# A minibinder against a DUF4783 domain

The target is a bacterial DUF4783 domain-containing protein.

Target sequence: MSTLLITFFSILLSFTTASAQQTPEQDVFVPIAKYIQSGDSEKLSAWFAPNLEMDILGTINVCSKTQAKQIIKEFFTNNSPKSFVIEHRSGKAPLKYAIGSLSAGGSKFRVTLFVKTQEDGNFIQQIRIEME

The starting design is a 93-residue minibinder: NEELEEAKKFLKEIREELKKSEPNTKYSLLVKADPEYGIAIIVVSRKGGKPFDAQLSEEFGKKFSSRKITHEELKEFAEKLEKYVEELEKKLQ

Predicted structure:
């Protein structure tokens, strides 16, 4: 009984996670921008690669997904997002990138996102946030 | 030749920006390396506007890192890109 329920939960979680990350043939930056605008570090971090580069206000780290989630959570806590607009999209599969303007905490920031398309989904490889 | 055309377009866009922008204009150079697909390089004015970008080989792009650059530094980048375009043209002849 318990073993079957655990196995079912694991399989269901895997399918749910994969479906949430994979936006087939669509603008991958739409959901990412939604989570930036709402300051939702939990949902945004679901798009993180297992390791990614973060450049937050000039502090550059190569981070695990867990570390990056904490860093972006702290940023959103200190700079509460008000609006986020993607201003430019470019690149070719499998490496796409976007630049947007984030209004947060009374300041404006330029956010740069690099996303790599892989067989199991699209994952953020780098986030850069700098003062405008 | 695909890289050559992309590099030429990038160079042209940067030169047009340098001609029309003020000498005190600041830019961001944004660089992302990918071991399989080369290096994405993006140039964007600190005042905003449409960025210019290219995906180029690691050979050229590995010389750069993400940072703020001046108008003069963008001119220097364009000169290096021009030399790279010339190298690519020689390889295709």
């Amino acid at each position: 009984m318990s073993t079957l329920l655990i196995t079912f939960f694991s399989i269901l979680l895997s399918f749910t996670t994969a479906s949430a990350q994979q936006t087939p043939e669509q603008d991958v930056f739409v959901p990412i921008a939604k989570y930036i605008q709402s300051g939702d570090s939990e949902k945004l971090s679901a798009w993180f690669a297992p390791n990614l580069e973060m450049d937050i206000l000039g502090t550059i780290n190569v981070c695990s997904k867990t570390q990056a989630k904490q860093i972006i959570k702290e940023f959103f806590t200190n700079n509460s997002p008000k609006s986020f607009v993607i201003e430019h999209r470019s690149g070719k599969a499998p490496l796409k990138y976007a630049i947007g303007s984030l209004s947060a905490g009374g300041s404006k920031f330029r956010v740069t996102l690099f996303v790599k398309t892989q067989e199991d989904g699209n994952f953020i490889q780098q986030i850069r946030i700098e003062m405008e | 030749n695909e890289e050559l055309e992309e590099a030429k377009k990038f160079l042209k866009e940067i030169r047009e920006e340098l001609k029309k922008s003020e000498p005190n204009t600041k830019y961001s150079l944004l660089v992302k390396a990918d071991p399989e697909y080369g290096i994405a390089i993006i140039v964007v004015s600190r005042k905003g506007g449409k960025p210019f970008d290219a995906q180029l080989s690691e050979e050229f792009g590995k010389k750069f890192s993400s940072r703020k650059i001046t108008h003069e530094e963008l001119k220097e980048f364009a000169e290096k890109l021009e030399k790279y375009v010339e190298e690519l043209e020689k390889k295709l002849q």

The binder lays three strands against the target's sheet, which presents Y97, I99 and F114, while its first helix reaches the target's K92. Every structure and binding change here is computed, with none measured.

Each candidate is compared with the parent sequence, the best design so far. Residues named below with numbers of 88 or higher are the target's, and the rest are the binder's.

## Strand 3 and strand 1

Binder Q55 only grazes the target's G91, K92, L95 and Y97. Is there any binding penalty from Q55L?

None is predicted, and no bonus either. Leucine finds no lasting contact, and the glutamine probably had little to lose. The parent sequence stays.

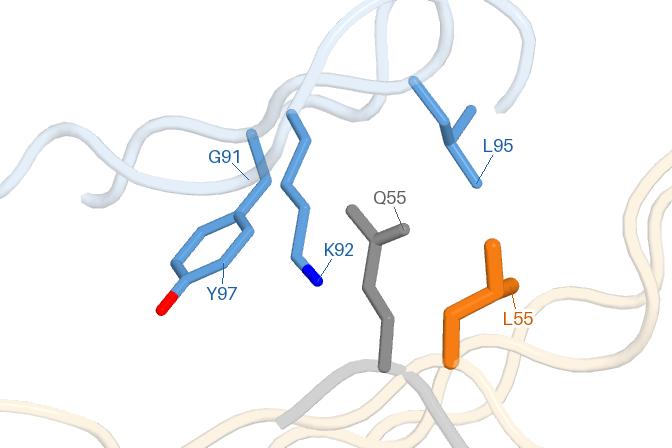
Q55L beside target G91, K92, L95 and Y97, with the old side chain gray, the new one orange and target residues blue, as in all close-ups. These views use one predicted model apiece and draw its polar contacts as dashes; the text follows the consensus of the predictions, so the two can differ.

Next door, A54 just brushes target Y97. Is A54W tolerated without loss of affinity?

No, predicted affinity falls. The candidate cannot be placed reliably on the target, so any reason is a guess, but tryptophan may be too bulky here.

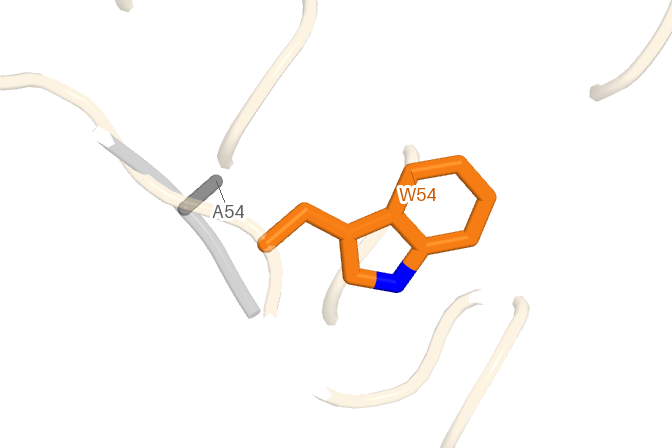
A54W, with no target residue near enough to draw.

S28 hydrogen-bonds to target E130, and A54 lies lightly against Y97. Does S28E together with A54M hurt binding?

Yes, badly in the model, and the binding position becomes uncertain. Glutamate could repel E130, or methionine could crowd position 54, but the effects cannot be separated.

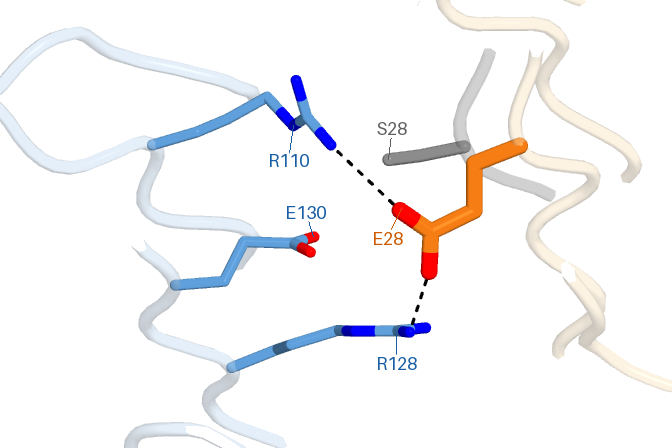
S28E with target R110, R128 and E130.

D53 hydrogen-bonds to the target's H88, S90 and Y97 and rests against the Y97 ring. Does D53G carry a penalty?

Yes, a penalty is predicted, and no dependable complex emerges. Glycine has no side chain to make those bonds, so a polar anchor is probably lost.

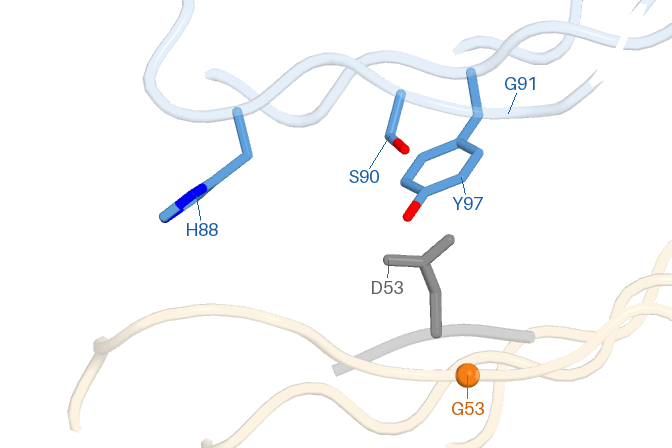
D53G with target H88, S90, G91 and Y97.

## The charged margins

E2, in the first helix, forms a salt bridge with target K92. Is E2R tolerated?

Yes, with computed affinity about unchanged. Arginine makes no steady contact, and the S28–E130 and L30–R128 contacts also lapse. Binder E6 still pairs with K92, which may make E2 dispensable. The substitution is not kept.

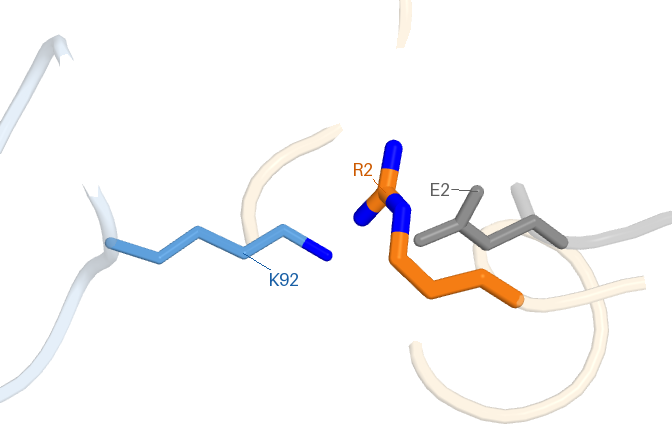
E2R with target K92.

Does S28Q, replacing the serine that hydrogen-bonds to target E130, hurt binding?

No, predicted binding is essentially the same. Glutamine leans against E130, while R46 loses its links to E130 and M131, and K50 leaves H88. These peripheral contacts appear to matter little, and the parent sequence stands.

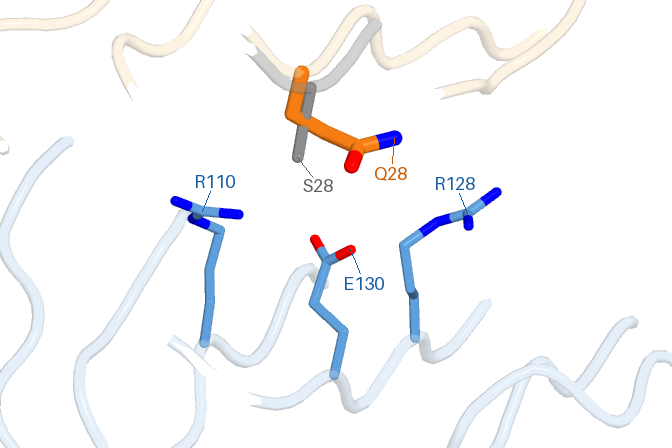
S28Q with target R110, R128 and E130.

I42 sits against the target's Y97, I99 and F114. R46 pairs with E130 and bonds to the M131 backbone, but lies near the like-charged R110. Is there a penalty from I42Y with R46Q?

Yes, modelled binding weakens, and the candidate has no trustworthy placement. Tyrosine might overfill the hydrophobic patch, though neither substitution is tested alone.

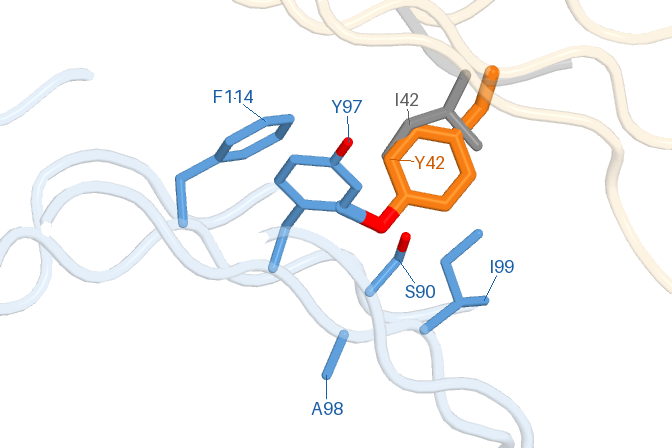
I42Y with target S90, Y97, A98, I99 and F114.

## Strand 1 facing F114 and Q126

K32 lies against target F114 and Q126. Is K32Q tolerated without loss of affinity?

Yes, and predicted affinity even improves. Glutamine touches L95 and F114 and hydrogen-bonds to Q126. The V31 backbone also gains a bond to Q126, L30 reaches F114, and D34 settles against K116. A neutral amide probably suits this partly greasy, partly polar spot. K32Q enters the parent sequence.

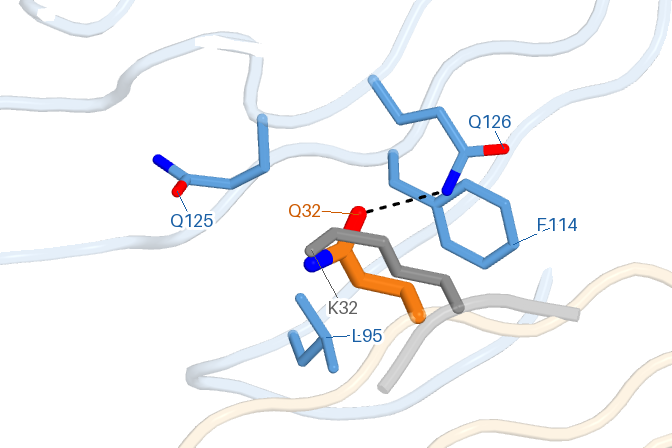
K32Q with target L95, F114, Q125 and Q126.

Q32 now touches target L95 and F114 and bonds to Q126. Does Q32L hurt binding?

Yes, the model expects weaker binding. Leucine contacts F114 and Q126 but its side chain cannot hydrogen-bond, suggesting that the amide matters. The E6–K92 salt bridge and a bond from the G49 backbone to H88 also disappear.

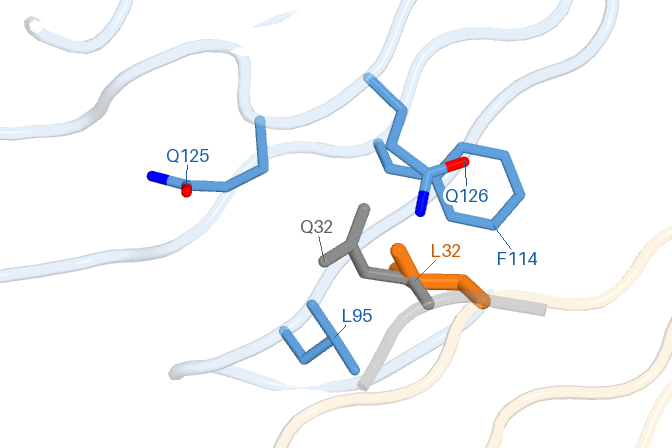
Q32L with target L95, F114, Q125 and Q126.

## The loops and adjoining strands

P51 nestles against the target's H88, Y97 and I99. Does P51H bring a penalty?

Yes, a large predicted one. Histidine touches H88 and I99 and even hydrogen-bonds to H88, but the Y97 contact goes, as does the G49 backbone bond to H88. Proline's compact, rigid ring probably both fits the patch and shapes the loop.

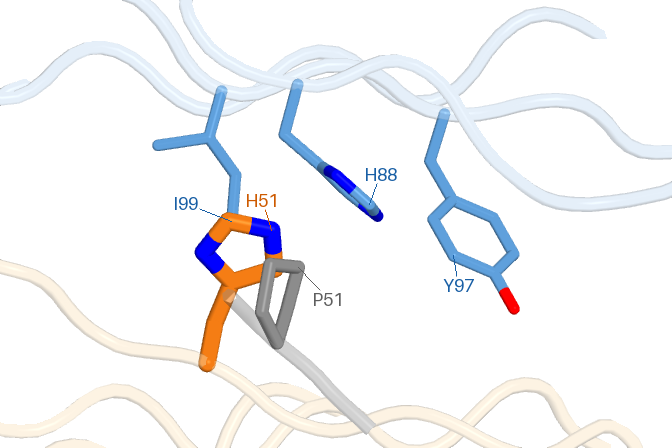
P51H with target H88, Y97 and I99.

L30 contacts target T112, F114 and R128, while D34 forms a salt bridge with K116. Are L30M and D34S tolerated together?

No, computed affinity drops sharply. Methionine keeps T112 and R128 but misses F114, and serine only skims L95. A40 gains contact with Y97, while E6 loses K92. The missing K116 salt bridge is a plausible cause, but either substitution could be responsible.

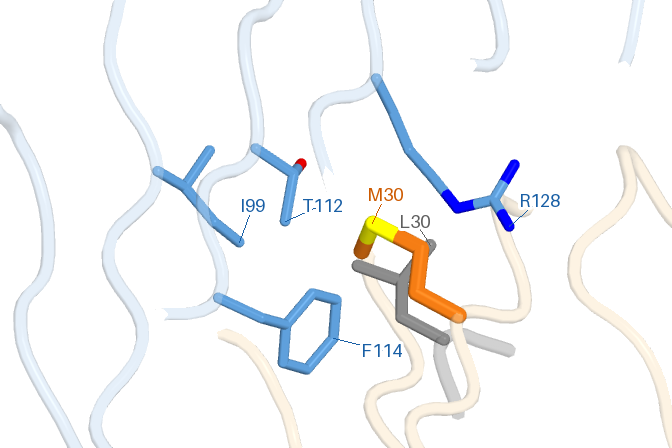
L30M with target I99, T112, F114 and R128.

V31 bonds through its backbone to target Q126. R46 pairs with E130 and makes a backbone bond to R110, whose charge it shares. Do V31I and R46V hurt binding?

No, the prediction hardly moves. Isoleucine keeps the backbone bond, and valine merely brushes R110. Losing an attraction and a repulsion together may even out. Neither substitution is carried forward.

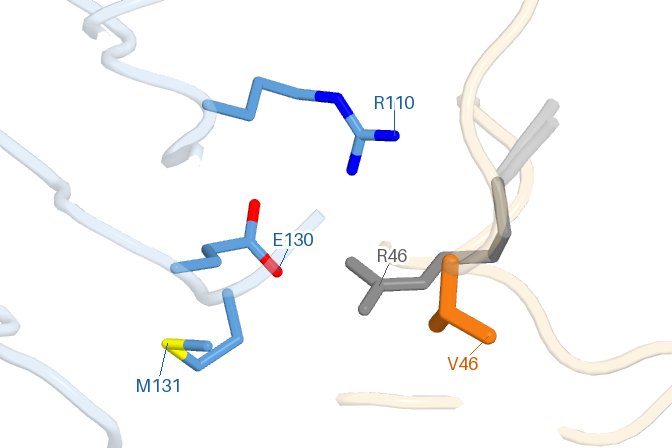
R46V with target R110, E130 and M131.

I39 and I41, in strand 2, make no lasting contact with the target. Is there any penalty from I39V with I41L?

None, and the model predicts a bonus. Neither new residue holds a steady contact, and D53 loses its bond to S90, so the contacts do not explain the gain. The pair may change how the strand sits. Both join the parent sequence.

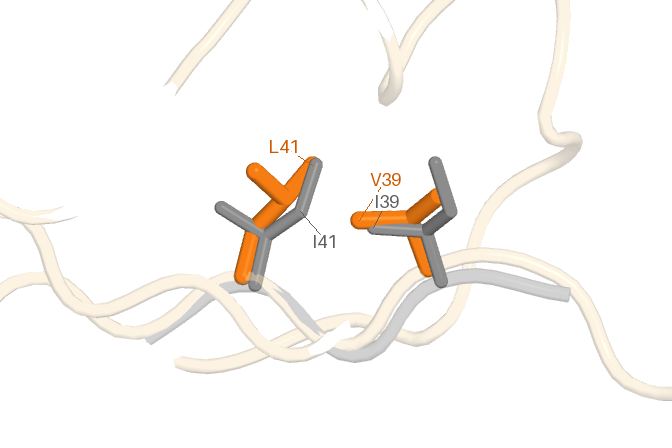
I39V and I41L, with no target residue near enough to draw.

## Around P94, L95 and Y97

Q32 touches target F114 and bonds to Q126, while Y37 rests on P94. Is Q32W with Y37V tolerated?

No, much predicted affinity is lost. Tryptophan contacts L95, F114 and Q125, valine contacts P94 and L95, and D53 regains S90. However, positions 31 and 32 both lose their bonds to Q126, and L30 leaves F114. This fits a need for glutamine at 32, although valine may share the blame.

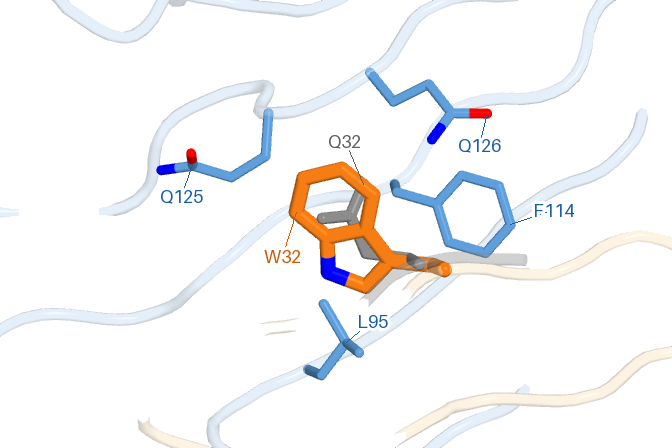
Q32W with target L95, F114, Q125 and Q126.

Does Y37D, replacing the tyrosine that rests on target P94, hurt binding?

No, it helps greatly in the model. Aspartate keeps the P94 contact and forms a salt bridge with K116, as binder E36 now does too. Q32 reaches Q125 and V39 reaches P94, while L30 leaves T112 and I42 leaves Y97 and F114. An acidic loop around the lysine probably outweighs the lost packing. Y37D is carried forward.

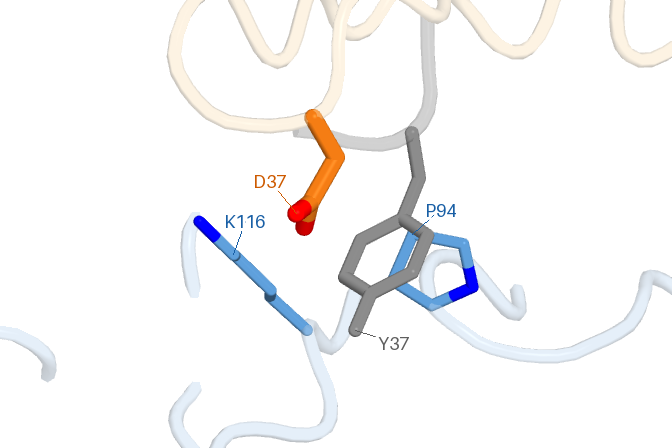
Y37D with target P94 and K116, the old binder laid onto the new pose.

D53 lies against target Y97 and hydrogen-bonds to it. Is there a penalty from D53F?

Yes, a heavy one is predicted. Phenylalanine touches G91 and Y97 without the hydrogen bond. L30, A40 and I42 gain contacts, but E6–K92, Q32–Q125 and D34–L95 are lost. As with glycine, the likely problem is the missing polar group.

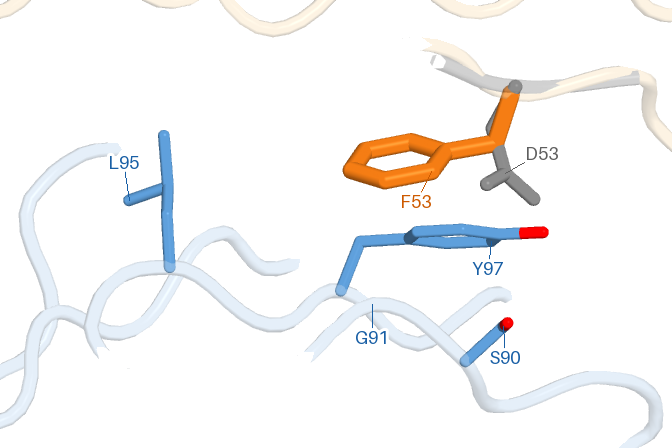
D53F with target S90, G91, L95 and Y97.

A40 makes only glancing contact with target L95. Is A40K tolerated?

No, modelled affinity falls steeply. Lysine lies against L95 and F114, and L30 and I42 gain contacts, but Q32 leaves Q125 and both E36 and D37 lose their salt bridges to K116. A long, positive side chain here probably disrupts the acidic loop's hold.

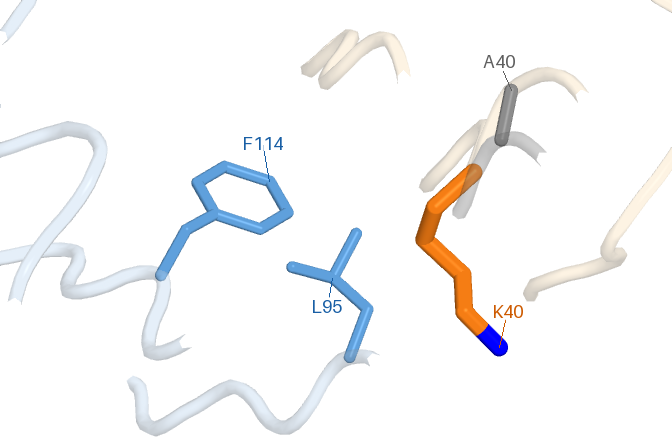
A40K with target L95 and F114.

## What this target wants

The best design combines K32Q, I39V, I41L and Y37D. It is predicted to bind far better than the start, with a confidently modelled interface.

Final sequence: NEELEEAKKFLKEIREELKKSEPNTKYSLLVQADPEDGVALIVVSRKGGKPFDAQLSEEFGKKFSSRKITHEELKEFAEKLEKYVEELEKKLQ

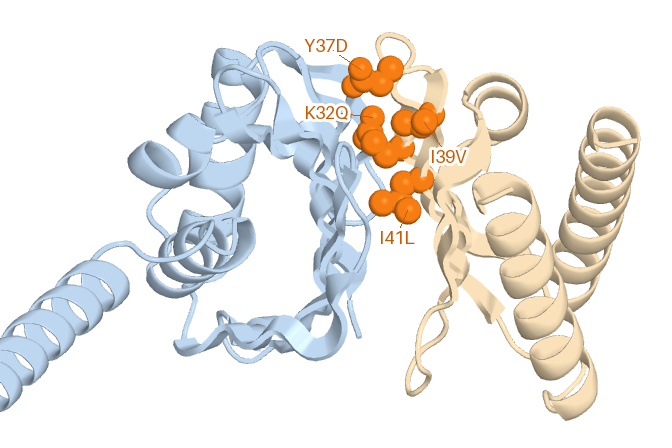
The final complex, with the target pale blue, the binder pale orange and side chains that differ from the start as orange spheres.

The predictions favor acidic binder residues around target K116, supplied by D34, E36 and D37. They favor glutamine at 32, lying on F114 and bonding to Q126 alongside the V31 backbone. Near target Y97, they favor proline at 51 and a small, hydrogen-bonding aspartate at 53.

Aliphatic side chains cover the hydrophobic centre. In the final model L30 meets F114, V39 meets P94, and L41 and V43 lie against Y97 and F114, although L41 showed no steady contact when introduced. The E6–K92 and K68–E130 salt bridges flank this centre, and binder positions 2, 28, 46 and 55 each accept some change.

The predictions argue against lysine at 40, histidine at 51, tryptophan at 54, and giving up the polar group at 32 or 53. On this surface, extra packing does not appear to make up for a lost polar anchor.